A histidine, whose ring can both pack against side chains and form hydrogen bonds, sat among the alanines, leucines and arginines of a largely helical site on the target, bacterial ATP-dependent dethiobiotin synthetase BioD. The binder was a 71-residue minibinder.

Target sequence: MSLPTQIRVITGTDTDVGKTHATAHIAARYLAAGHTVHVDKPVQTGVADGAETDVQTVRRLLGAPAALTCTEGVRLEPAMAPVDAARLTDSRLPDLSWQLARLERVVSGDVLLIEGAGGVSVEMCPGTDMADLARELSVPLDVVARPGLGTQNHTLLTLEYAVRRQVRLGALIVCRVPAEPDPVVQANLTHLRALADRFDMTWGPHIAERTPSPS

Starting binder sequence: NSDEDLAEFAQLFFSLIDEHPNNPAIVEAIVDTFMDIVDRYFFYGDGDDDGDFDSESLIDLFLDALSPVIQ

All structures and outcomes were computed rather than measured, with each effect judged by comparing predicted interfaces. Each round made replacements in the best binder so far, called the parent sequence.

## Round 1: F43Y/Y44D

In binder helix 2, Phe43 lay against target His21, Thr57 and Leu61, while Tyr44 hydrogen-bonded to His21 and touched target Arg176. The F43Y/Y44D variant was predicted to bind worse and was dropped. Tyr43 kept the same partners, but Asp44 only grazed target Arg210, so losing the ring at 44 seemed the likelier cost.

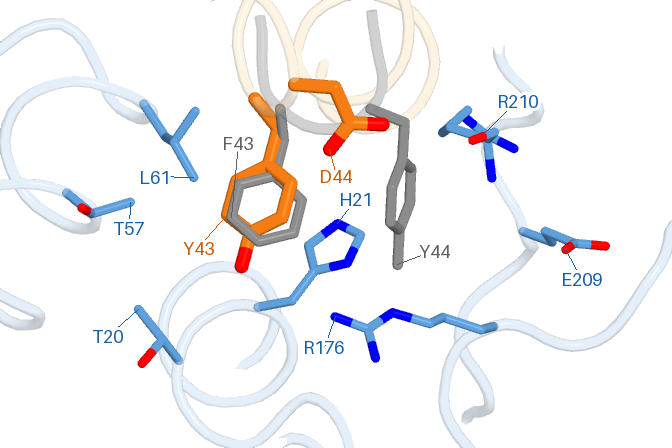
F43Y/Y44D near target His21, Thr57, Leu61 and Arg176, with old side chains gray, new ones orange and target residues blue. Dashes in these pictures mark polar contacts in a single prediction; the description keeps to bonds found in a majority of the models.

## Round 2: L6Q/V31W

Leu6 in binder helix 1 rested on target Arg60 and Leu61, and Val31 in helix 2 on target Ala28 and Arg29. The predicted interface for L6Q/V31W was far worse than that of the parent sequence, which stayed. No reliable pose emerged. Tryptophan may have been too bulky, or glutamine too polar.

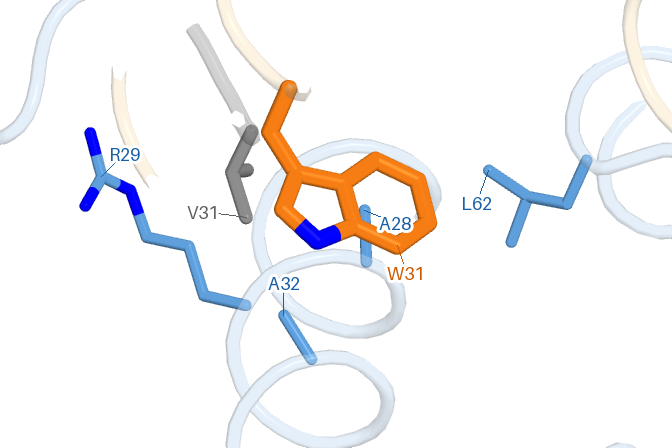
V31W beside target Ala28, Arg29, Ala32 and Leu62.

## Round 3: D39I/L61R

Asp39 in binder helix 2 hydrogen-bonded to target His21 and His25. The binder's own Leu61, in helix 3, had no stable partner. Computed against the parent sequence, D39I/L61R was positive for binding, and both replacements were carried forward.

Ile39 packed against target His21, Arg61 bonded to the backbone of target Pro212, and binder Asp32 took up a hydrogen bond to His25. Nonpolar packing may have suited His21, although neither replacement was tested alone.

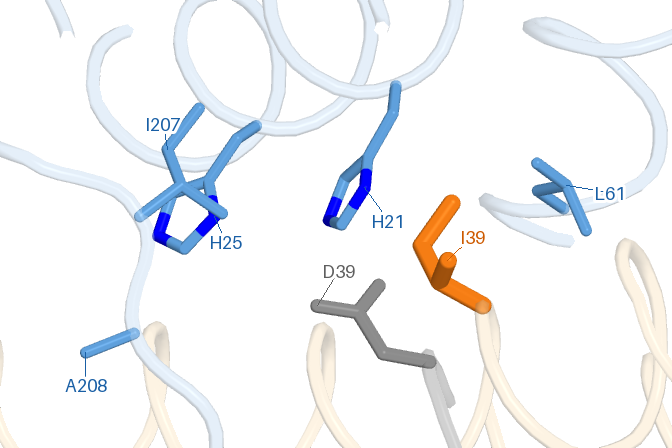
D39I among target His21, His25, Leu61 and Ile207.

## Round 4: V38A/F42D

In binder helix 2, Val38 touched target Leu61, and Phe42 made a backbone hydrogen bond with target Arg60. With V38A/F42D, modelled binding held about steady, and the parent sequence stayed.

Asp42 gained a salt bridge to target Arg60 and a hydrogen bond to target His21. However, Ala38 scarcely reached Leu61, and binder residues 36, 43 and 44 lost contacts. Gains and losses plausibly cancelled.

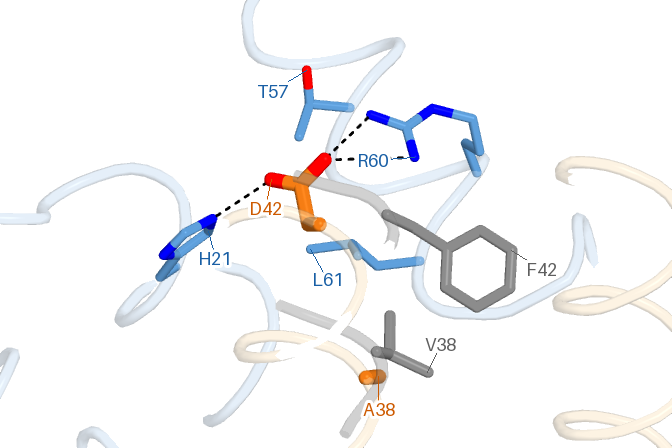
V38A/F42D with target His21, Thr57, Arg60 and Leu61.

## Round 5: F14W/F43Y

Phe14 in binder helix 1 sat against target Leu31 and Pro65, and binder Phe43 against target Thr57. The F14W/F43Y variant was predicted to bind about the same and was not kept.

Trp14 added contact with target Ala32 and a hydrogen bond to the backbone of target Leu62, while Tyr43 moved to target Arg210. The pose shifted, and binder Asp32 and Asp36 lost contacts around Arg210, perhaps offsetting the gains.

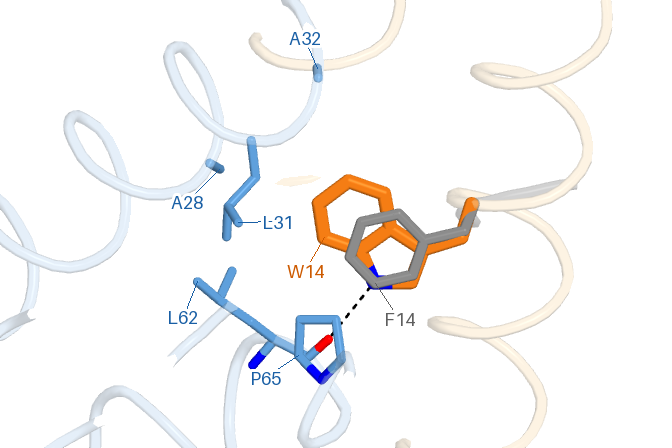
F14W near target Leu31, Ala32, Leu62 and Pro65.

## Round 6: D36A/Q71N

Asp36 in binder helix 2 lay against target Glu209 and Arg210, bonding to the backbone of Arg210 and to both backbone and side chain of target Thr211. The binder's terminal Gln71 had no lasting contact. The predicted interface for D36A/Q71N was far worse than that of the parent sequence, and the pair was discarded. The variant found no dependable pose, probably because alanine could not supply those hydrogen bonds.

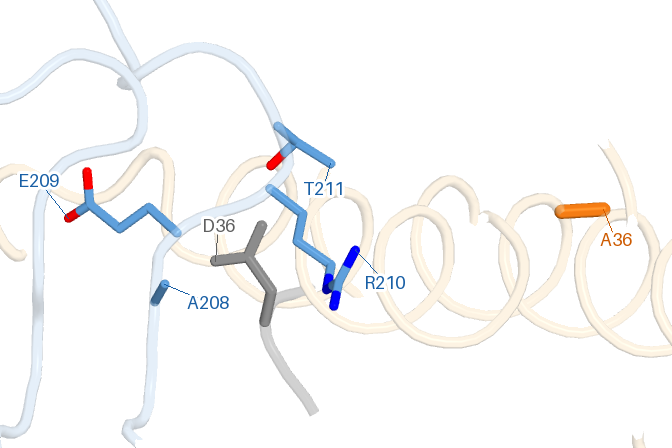
D36A laid onto the earlier pose, beside target Glu209, Arg210 and Thr211.

## Round 7: D3Y/F34Y/D46E

Asp3 in binder helix 1 only brushed target Arg60, as Phe34 in helix 2 did target Leu61 and Leu62. Asp46, in a binder loop, had no regular partner. The computed outcome for D3Y/F34Y/D46E was positive for binding, and this became the parent sequence.

Tyr3 lay along Arg60 and hydrogen-bonded to target Glu52, while Tyr34 bonded to the backbone of target Leu61. Glu46 touched target Pro214, though it also neared the like charge of target Glu209. The new hydroxyl groups may have helped, but the credit could not be divided.

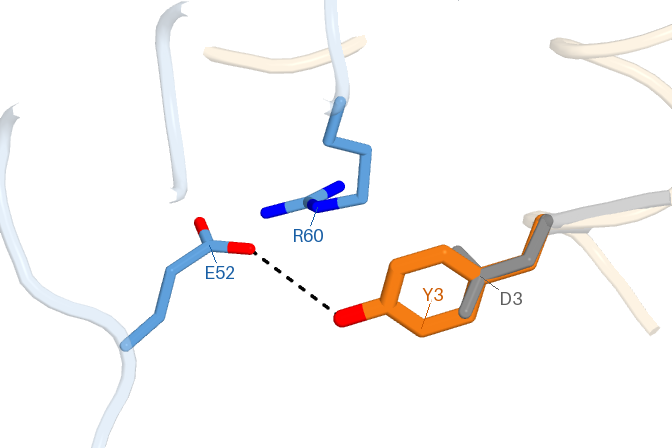
D3Y with target Glu52 and Arg60.

## Round 8: I39N/Y44H

Binder Ile39 and Tyr44 both leaned on target His21, and Tyr44 also met target Arg176. With I39N/Y44H, modelled binding dropped, so the parent sequence stood.

Asn39 added a hydrogen bond to His21, but His44 kept only Arg176, and binder Phe42 and Glu46 lost packing. The extra polar bond apparently did not repay the loss of nonpolar contact.

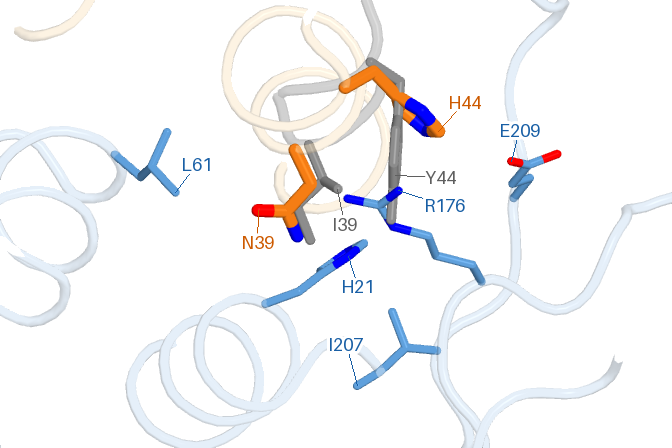
I39N/Y44H around target His21, Arg176 and Ile207.

## Round 9: F13Y/D36R/R40N

Phe13 in binder helix 1 skimmed target Ala28. In helix 2, Asp36 held the target's Glu209 to Thr211 stretch, while Arg40 paired with Glu209 and bonded to target Thr211 and Ser213. The F13Y/D36R/R40N variant was predicted to bind far worse and was set aside. Its placement was uncertain. Reversing one charge and removing another probably dismantled this polar network.

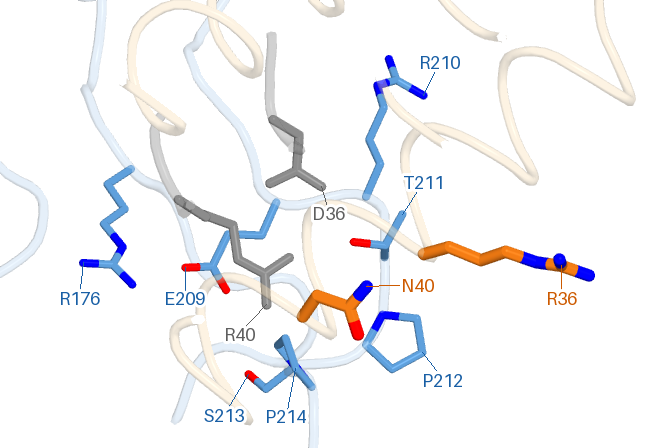
D36R/R40N laid onto the earlier pose, near target Glu209, Arg210, Thr211 and Ser213.

## Round 10: V38Q/E46R/R61I

Binder Val38 contacted target Leu61, while binder Glu46 and Arg61 both touched target Pro214. The predicted interface for V38Q/E46R/R61I was far worse than that of the parent sequence, which was retained.

Gln38 still met Leu61, Ile61 moved to target Thr211, and Arg46 ended up near target Arg60. Repulsion between the arginines and a polar amide against leucine were both plausible costs.

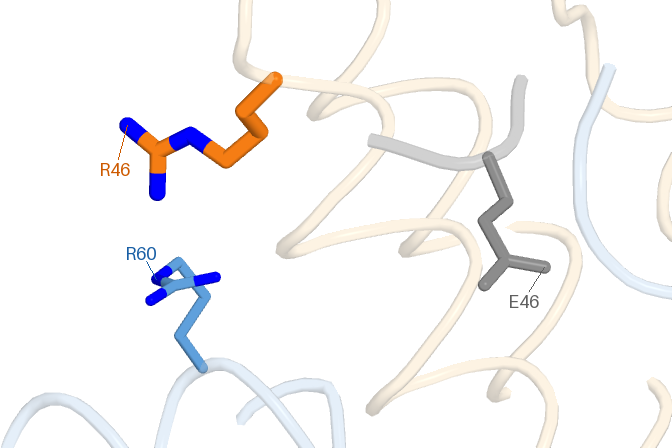
E46R near target Arg60, with the old binder laid onto the new pose.

## Round 11: D36G/I37W

Binder Asp36 hydrogen-bonded to target Arg210 and Thr211, and its helix neighbour Ile37 rested on Thr211. Computed against the parent sequence, D36G/I37W was strongly negative for binding and went no further. There was no trustworthy pose to inspect. Glycine lacked the bonding side chain and may have loosened the helix, while tryptophan may have crowded Thr211.

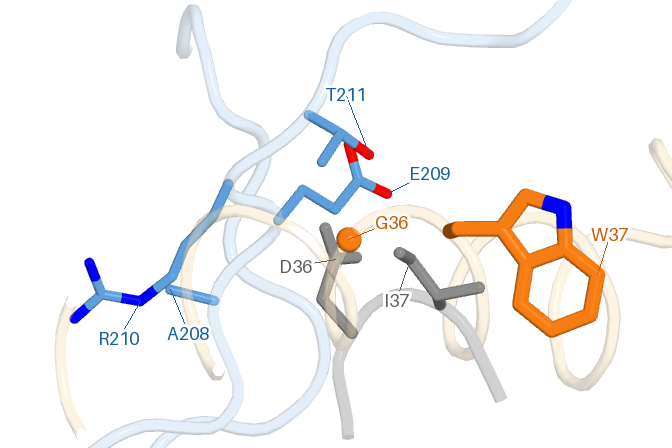
D36G/I37W laid onto the earlier pose, alongside target Ala208 through Thr211.

## Round 12: D32Q/R61K

Asp32 in binder helix 2 formed salt bridges with target Arg29 and Arg210 and a hydrogen bond with target His25. Binder Arg61 touched target Pro214. With D32Q/R61K, modelled binding fell, and neither replacement was kept.

Gln32 bonded instead to the backbone of target His206, Lys61 had no consistent partner, and binder Asp36 lost contacts too. A negative charge between the two target arginines was probably worth keeping.

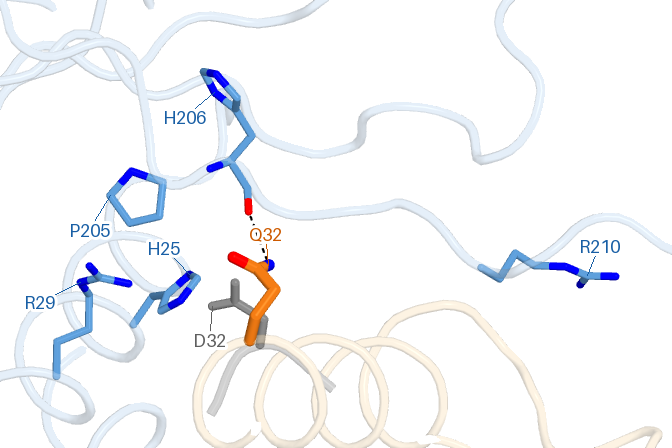
D32Q among target His25, Arg29, His206 and Arg210.

## Round 13: D36E/E46D

Binder Asp36 gripped the target backbone at Arg210 and Thr211, and binder Glu46 reached target Pro214. The D36E/E46D variant preserved both charges, yet was predicted to bind far worse and was dropped.

Glu36 made a salt bridge to Arg210 in place of the hydrogen bonds. Asp46 lost its contact, and binder Asp32 and Ile37 let go of Arg210 and Thr211, respectively. In this pose, side-chain length seemed to matter as well as charge.

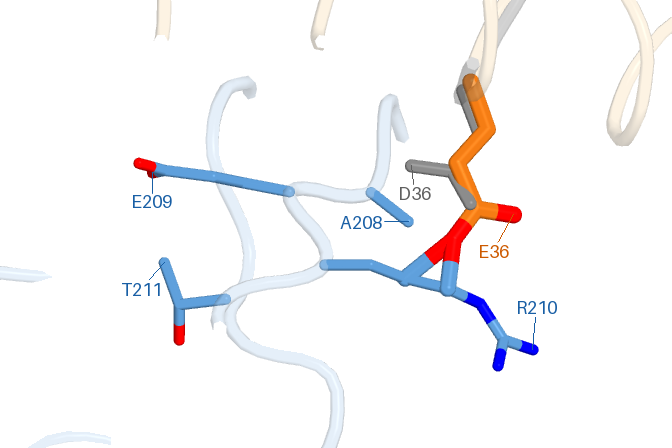
D36E beside target Glu209, Arg210 and Thr211.

## Round 14: D32W/I39H/R61Y

Binder Asp32 engaged target His25, Arg29 and Arg210, while binder Ile39 and Arg61 met target His21 and Pro214, respectively. The predicted interface for D32W/I39H/R61Y was far worse than that of the parent sequence, which remained. No pose was convincing. A large neutral ring in place of the salt-bridging aspartate was one likely cause.

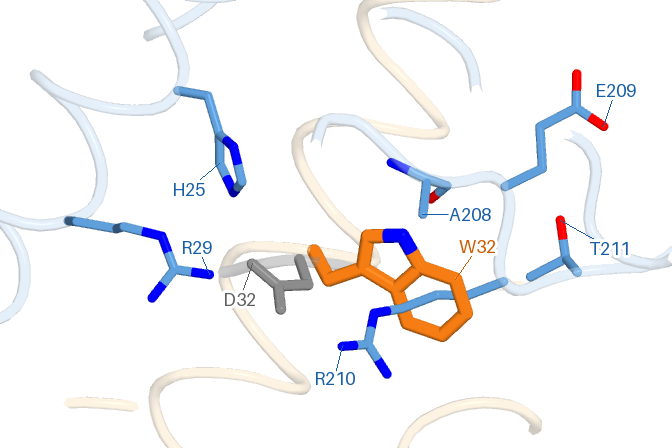
D32W laid onto the earlier pose, near target His25, Arg29 and Arg210.

## Round 15: Y3D/I17W/I39T

In binder helix 1, Tyr3 contacted target Glu52 and Arg60, and Ile17 touched target Ala32. Binder Ile39 sat on target His21. The computed outcome for Y3D/I17W/I39T was strongly negative for binding, leaving the parent sequence in place.

Trp17 covered target Leu31 and Ala32, but Asp3 hardly reached Arg60, and Thr39 only grazed His21. The two smaller side chains probably gave up more than the tryptophan added.

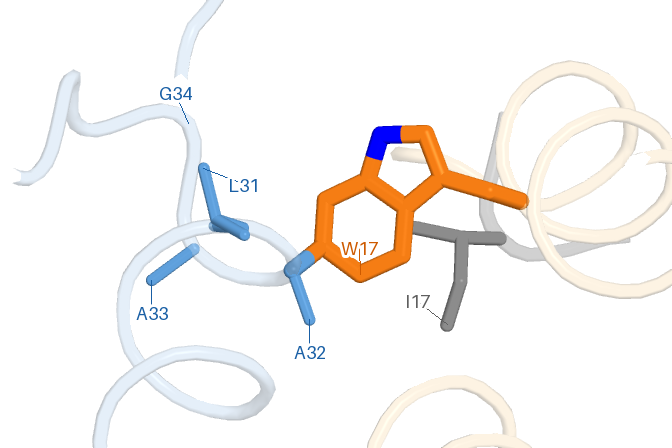
I17W with target Leu31, Ala32, Ala33 and Gly34.

## Round 16: F14W/F42D

Binder Phe14 lay against target Leu31 and Pro65, and binder Phe42 against target Arg60. With F14W/F42D, modelled binding rose, and both replacements entered the parent sequence.

Trp14 again added target Ala32 and the backbone bond to target Leu62. Asp42 formed a salt bridge with Arg60, bonded to target His21 and touched target Leu61. The pose shifted: binder Ile39 and Arg40 reached target Arg176 and Val177, while binder Asp32 and Asp36 lost contacts with target Arg210 and Glu209.

Each replacement had appeared in a roughly neutral pair, in round 4 or 5. Their earlier companions may have masked a benefit, or the gain may have required both together or the newer parent sequence.

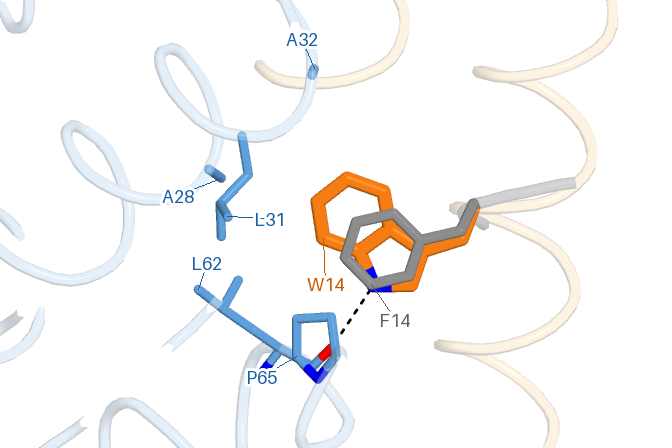
F14W among target Ala28, Leu31, Ala32, Leu62 and Pro65.

## Round 17: Y3D/D36A/R40E

Binder Tyr3 rested on target Arg60, and binder Asp36 now had no stable contact. Binder Arg40 bonded to the backbone of target Val177 and touched target Ala179. The Y3D/D36A/R40E variant was predicted to bind about the same and was not adopted.

Asp3 made little contact, but Ala36 met target Arg210, Glu40 bonded to target Thr211, and binder Tyr44 moved to target Glu209, perhaps balancing the losses. The contrast with round 6 suggested that Asp36 mattered mainly while the pose used its hydrogen bonds.

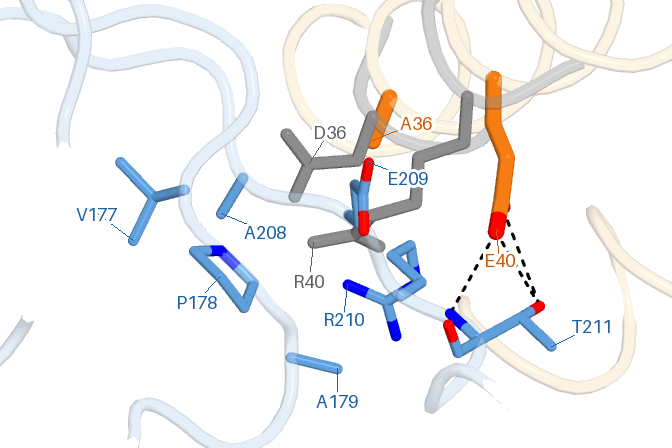
D36A/R40E with target Val177, Ala179, Glu209, Arg210 and Thr211.

## The final design

The best design came from round 16. It carried D3Y/F14W/F34Y/D39I/F42D/D46E/L61R, had a confidently modelled interface, and was predicted to bind far better than the start.

Final binder sequence: NSYEDLAEFAQLFWSLIDEHPNNPAIVEAIVDTYMDIVIRYDFYGEGDDDGDFDSESLIDRFLDALSPVIQ

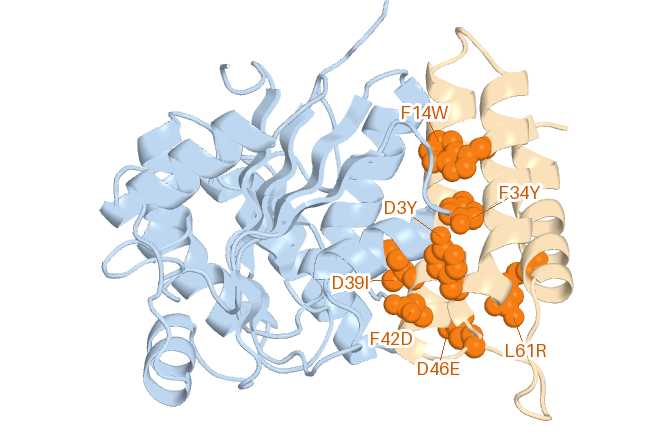
The whole final complex, with the target pale blue, the binder pale orange and side chains that differ from the start as orange spheres.

## What this target wanted

The predictions favored nonpolar cover for the target's helical face. Binder Leu6, Trp14, Ile17, Val27, Val31 and Met35 spread over target Ala24, Ala28, Leu31, Ala32, Leu61 and Leu62. Rings able to donate a hydrogen bond, binder Trp14 and Tyr34, tied into the target backbone, while binder Tyr3 lay on target Arg60.

Around target His21 and Arg176, the favored binder had isoleucine at 39 and aromatic rings at 43 and 44. Acids met the target's other arginines: binder Glu28 and Asp32 paired with Arg29, and binder Asp42 with Arg60, each aspartate also bonding to a target histidine.

The predictions disfavored variants with tryptophan at binder 31, 32 or 37, polar residues at 39, or arginine at 46, and those lacking Asp32 or Tyr44, although these changes always came with others. They also disfavored every variant that replaced binder Asp36, even with glutamate, for as long as that residue held the target backbone at Arg210 and Thr211.